# Nanobody design against a DinB-like protein

The target is a DinB-like domain-containing protein from Chloroflexota.

Target sequence: MKGIHMANEISIQEYLGDYVESLLNATANAVEDLTEEEMVFRPEGPNNSIGFDAWHIGRTADNLVHFAFERETPVWLQQGLHETWNLPKVDQGTGMTPEEAFALVFPAGSELAKYVHDVGEAIVPKIRSMTTDYLLEEMYIRPNGDLSKYQIIGQVIINHGNNHYGQINMMLTMMGKPGLGI

Starting nanobody, numbered sequentially along the chain: QVQLVESGGGSVQAGGSLRLSCAASGSISRFNVVAWFRQAPGKGREGVAVIAGFPEYRDAVKGRFTISQDNAKNTLYLQMNSLKPEDTAMYYCAAVNAMFLDGVLEMPEFYEYWGQGTQVTVSS

All structures and binding changes here are computational predictions, not measurements.

## A52D/Y111K

Q: Hypothetically, would A52D/Y111K make this binder worse or better at binding the target?

A: Worse, by prediction. Originally, A52 in CDR2 grazes target R142, and Y111 in CDR3 grazes target V90. With both newly charged, the binder has no reliable modelled placement, and neither replacement can be blamed alone.

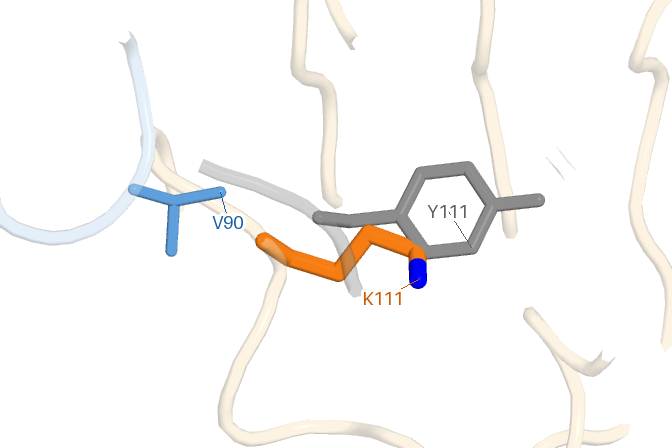
Y111K beside target V90, with the old side chain gray, the new one orange and target residues blue. Here and below, any dashes link polar atoms that lie close in one sampled model; only those that persist from model to model count as bonds in the text.

## A52L

Q: How would you characterise the effect of A52L on binding?

A: Unfavourable: predicted binding suffers. The light touch on target R142 again gives way to an uncertain pose. Leucine and aspartate are both larger than alanine, so space here may be limited.

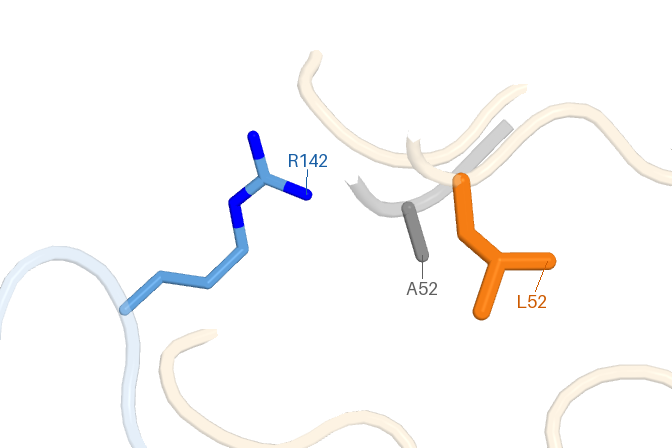
A52L beside target R142.

## A98L/M99I

Q: Is A98L/M99I likely to hurt the interaction?

A: No, it should help greatly, and this design becomes the current lead. In CDR3, L98 brushes target V90 as well as R142. I99 keeps methionine's backbone hydrogen bond to target R142 and its packing on L64 and Q92, trading T60 and V156 for T94.

Binder E106 gains a salt bridge to target R71, while binder N97, F100 and D102 lose contacts. The branched side chains may settle the loop, but their contributions cannot be separated.

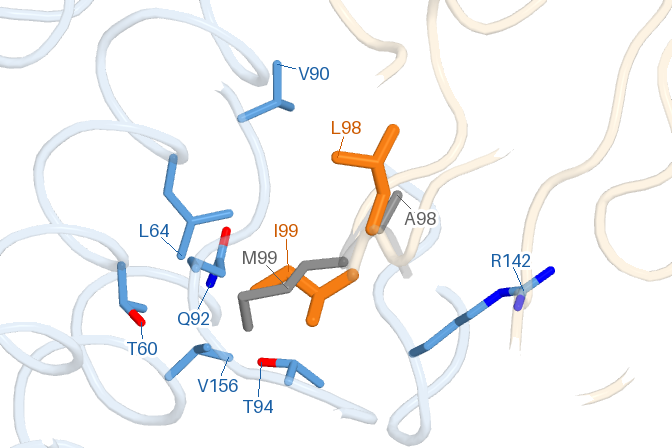
A98L/M99I with target T60, L64, V90, Q92, T94, R142 and V156.

## F54T

Q: With F54T, does binding drop?

A: No, it climbs in the model, making this the current lead. Neither residue at this CDR2 position steadily touches the target, but binder N32 gains a hydrogen bond to target R142. The benefit may be indirect.

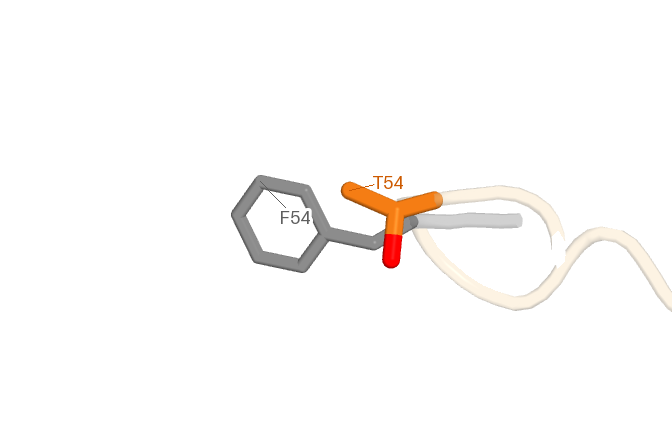
F54T, with no target residue close enough to draw.

## F110T

Q: What would you expect from F110T?

A: Expect much weaker binding. Threonine at this CDR3 position still meets target F67, but offers far less nonpolar surface than an aromatic ring. Despite new contacts elsewhere, binder N32 loses its hydrogen bonds to target R142, and binder D102 its salt bridge to R71, suggesting a wider shift.

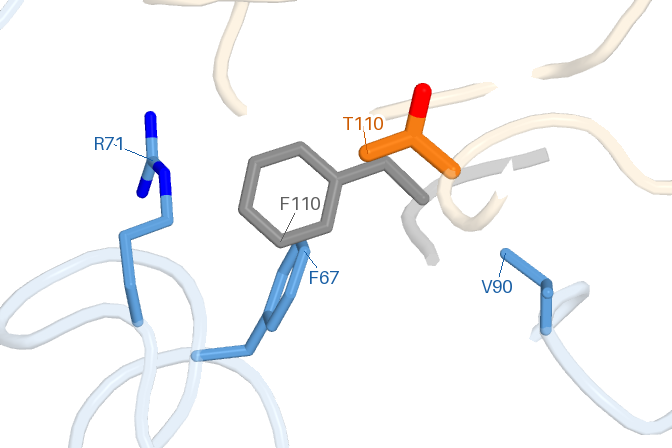
F110T with target F67, R71 and V90.

## I99L

Q: Would I99L make binding worse or better?

A: Worse, the model predicts. Leucine keeps the packing on target L64 and T94 and the backbone bond to R142, and adds Q92. Binder N32 loses a hydrogen bond to target R142, but the local contacts do not explain the decline.

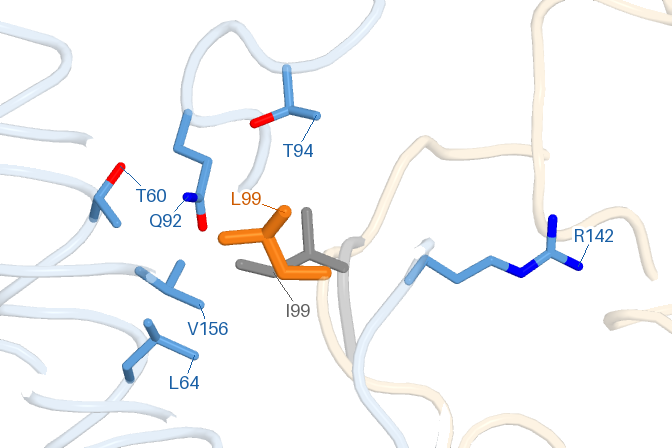
I99L with target T60, L64, Q92, T94, R142 and V156.

## E112K

Q: How does E112K affect binding?

A: Very unfavourably: predicted binding falls sharply. E112 in CDR3 lies against a target loop, hydrogen-bonding to the backbone of K89, V90 and D91. With lysine, no dependable pose emerges. A carboxylate can accept hydrogen bonds from backbone NH groups and lysine's amine cannot, which plausibly explains the loss.

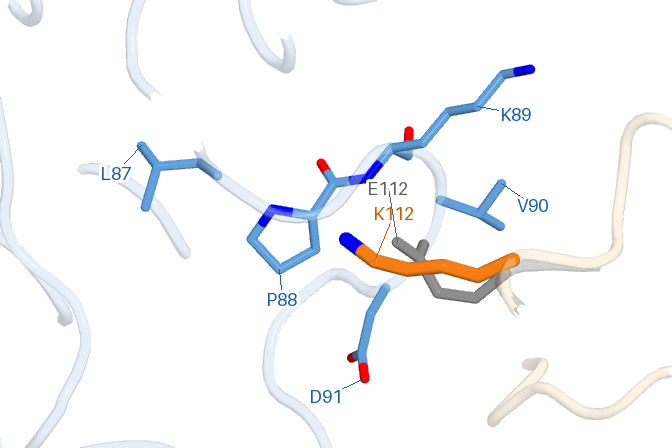
E112K laid onto the earlier design's pose, with target L87, P88, K89, V90 and D91.

## F110W

Q: Could you tell me whether F110W is likely to hurt?

A: Yes, the predicted harm is large. Tryptophan keeps target F67 and also reaches R71, yet binder N32 and D102 lose the same bonds as with threonine. Since smaller and larger residues both fare poorly, phenylalanine's particular shape probably matters.

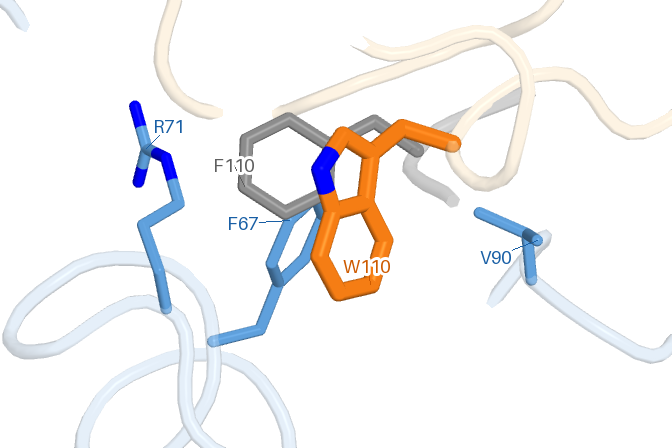
F110W with target F67, R71 and V90.

## I99Y

Q: Judge the I99Y design: does binding drop?

A: Yes, it drops steeply in the prediction. Tyrosine keeps isoleucine's contacts, adds target T60, Q92, I141 and V156, and hydrogen-bonds to T94. However, binder D102 and E106 lose their salt bridges to target R71, and binder N32 loses a bond to R142. The bulky ring may fit only by displacing its neighbours.

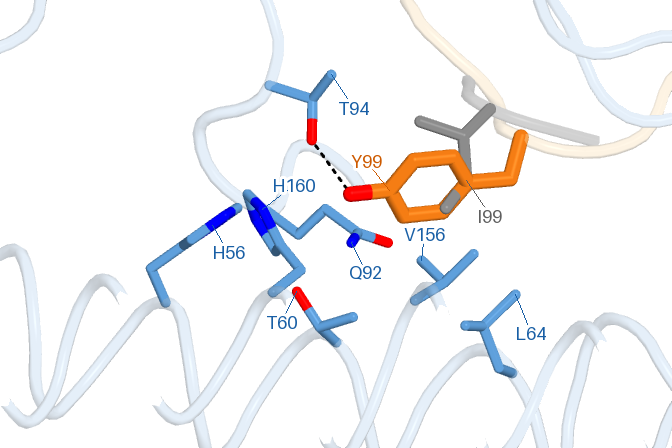
I99Y with target H56, T60, L64, Q92, T94, V156 and H160.

## F100W

Q: What would you expect if F100W were applied?

A: Expect stronger binding; this becomes the current lead. Tryptophan at this CDR3 position retains target F67 and A68 and extends to N63, although binder L101 stops packing against R142. The broader ring probably covers this helical surface more fully.

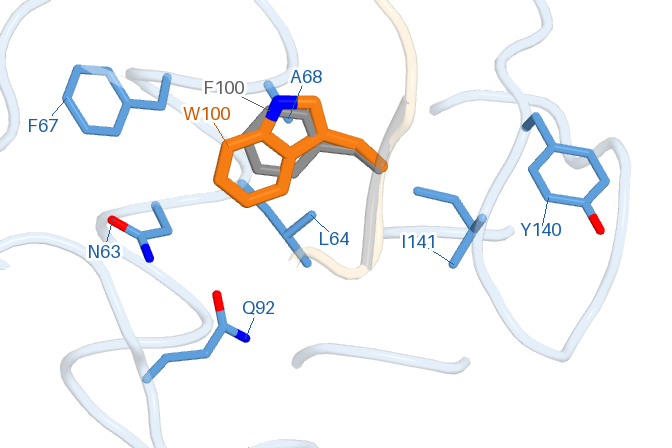
F100W with target N63, L64, F67, A68, Q92, Y140 and I141.

## L101N

Q: Hypothetically, would L101N make binding worse or better?

A: Neither, by prediction, so the current lead stays. Like leucine, asparagine in this CDR3 position rests on target Y140, and it adds a hydrogen bond to R142. Binder L98 also gains a bond to that arginine while N32 and A52 lose bonds to it, perhaps an even exchange.

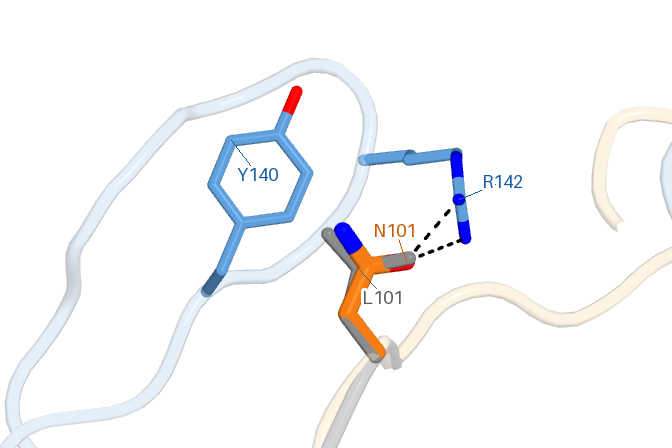
L101N with target Y140 and R142.

## L101A

Q: How would you characterise L101A?

A: Neutral: predicted binding is essentially unaltered, and leucine stays. Alanine only skims target Y140 and R142, and binder N32 loses a bond to R142. Leucine's packing on Y140 apparently contributes little.

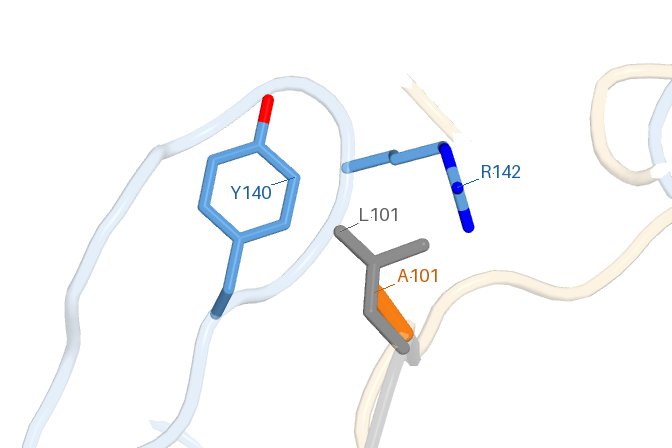
L101A with target Y140 and R142.

## V96G

Q: Is V96G likely to hurt the interaction?

A: No, the modelled interaction stays about the same, and the current lead is kept. Valine, early in CDR3, only grazes target V90, and glycine makes no steady contact. There seems to be little to lose here.

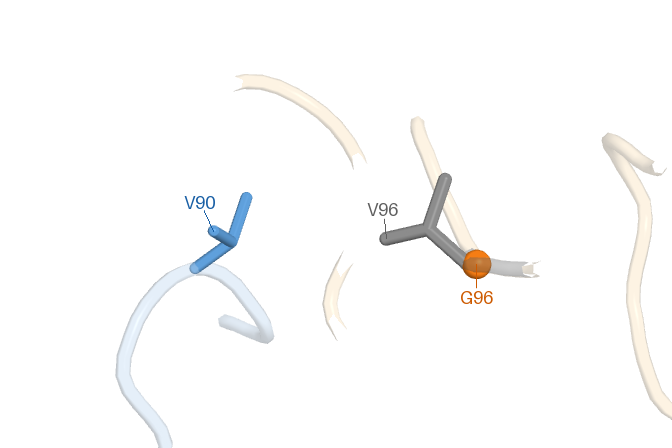
V96G beside target V90.

## R30N/W100F

Q: Does binding drop with R30N/W100F?

A: Yes, predicted binding drops. In CDR1, R30 forms a salt bridge with target E100, whereas neutral asparagine merely brushes target T97. Binder F100 keeps target F67 and A68 but gives up N63. Undoing the earlier tryptophan gain probably contributes, so the cost of losing the salt bridge remains uncertain.

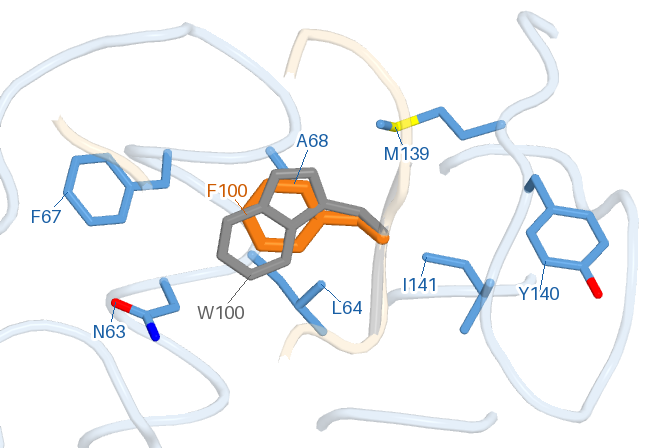
W100F with target N63, L64, F67, A68, M139, Y140 and I141.

## I99L alongside W100

Q: What would you expect from I99L with tryptophan at binder position 100?

A: Expect roughly unchanged binding, so isoleucine stays. Leucine again keeps isoleucine's contacts and adds target Q92, but this time binder A52 loses its backbone bond to R142. The earlier penalty may depend on the neighbouring residue.

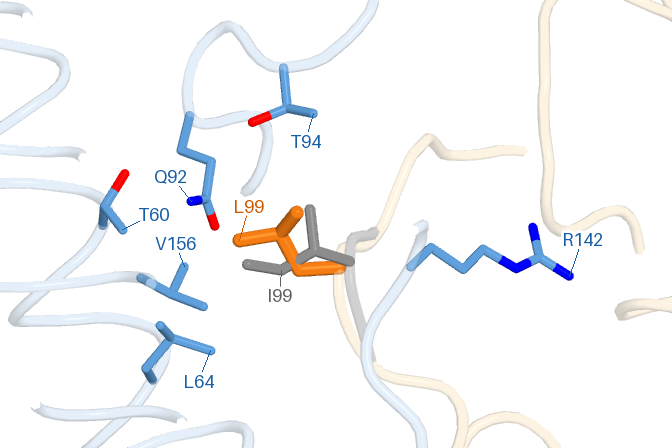
I99L with target T60, L64, Q92, T94, R142 and V156.

## What the target wants

The best design carries F54T/A98L/M99I/F100W. It has a confidently modelled interface and is predicted to bind far better than the start.

Final sequence: QVQLVESGGGSVQAGGSLRLSCAASGSISRFNVVAWFRQAPGKGREGVAVIAGTPEYRDAVKGRFTISQDNAKNTLYLQMNSLKPEDTAMYYCAAVNLIWLDGVLEMPEFYEYWGQGTQVTVSS

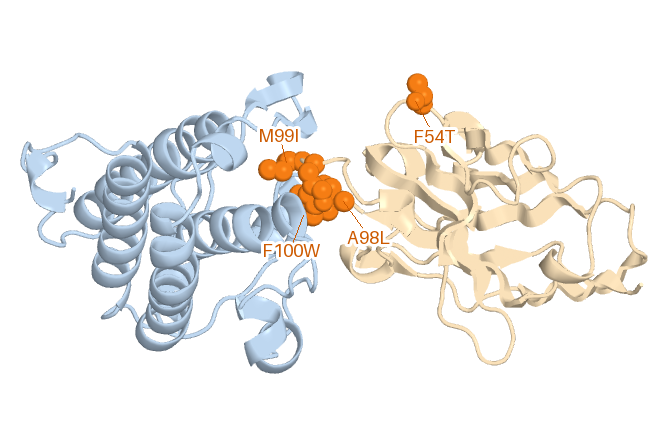
The final complex, with the target pale blue, the binder pale orange and changed side chains as orange spheres.

The predictions favour an interface carried mainly by CDR3. Binder position 99 suits a branched aliphatic residue against target L64 and T94, with its backbone bonded to R142. Position 100 prefers tryptophan over target N63, F67 and A68, and position 110 prefers phenylalanine against F67. L98 arrives with I99 and is worth keeping with it, as is threonine at 54, away from the contact surface.

Polar contacts surround this core. The modelled complex pairs binder E112 with the backbone of target K89 to D91, binder D102 and E106 with target R71, binder R30 with target E100, and binder N32 and A52 with target R142. Binder positions 96 and 101 tolerate the replacements tried.

The predictions argue against lysine at binder position 112, tyrosine at 99, threonine or tryptophan at 110, and extra bulk at 52. Added contacts appear to be a poor bargain when they cost the bonds to target R71 and R142.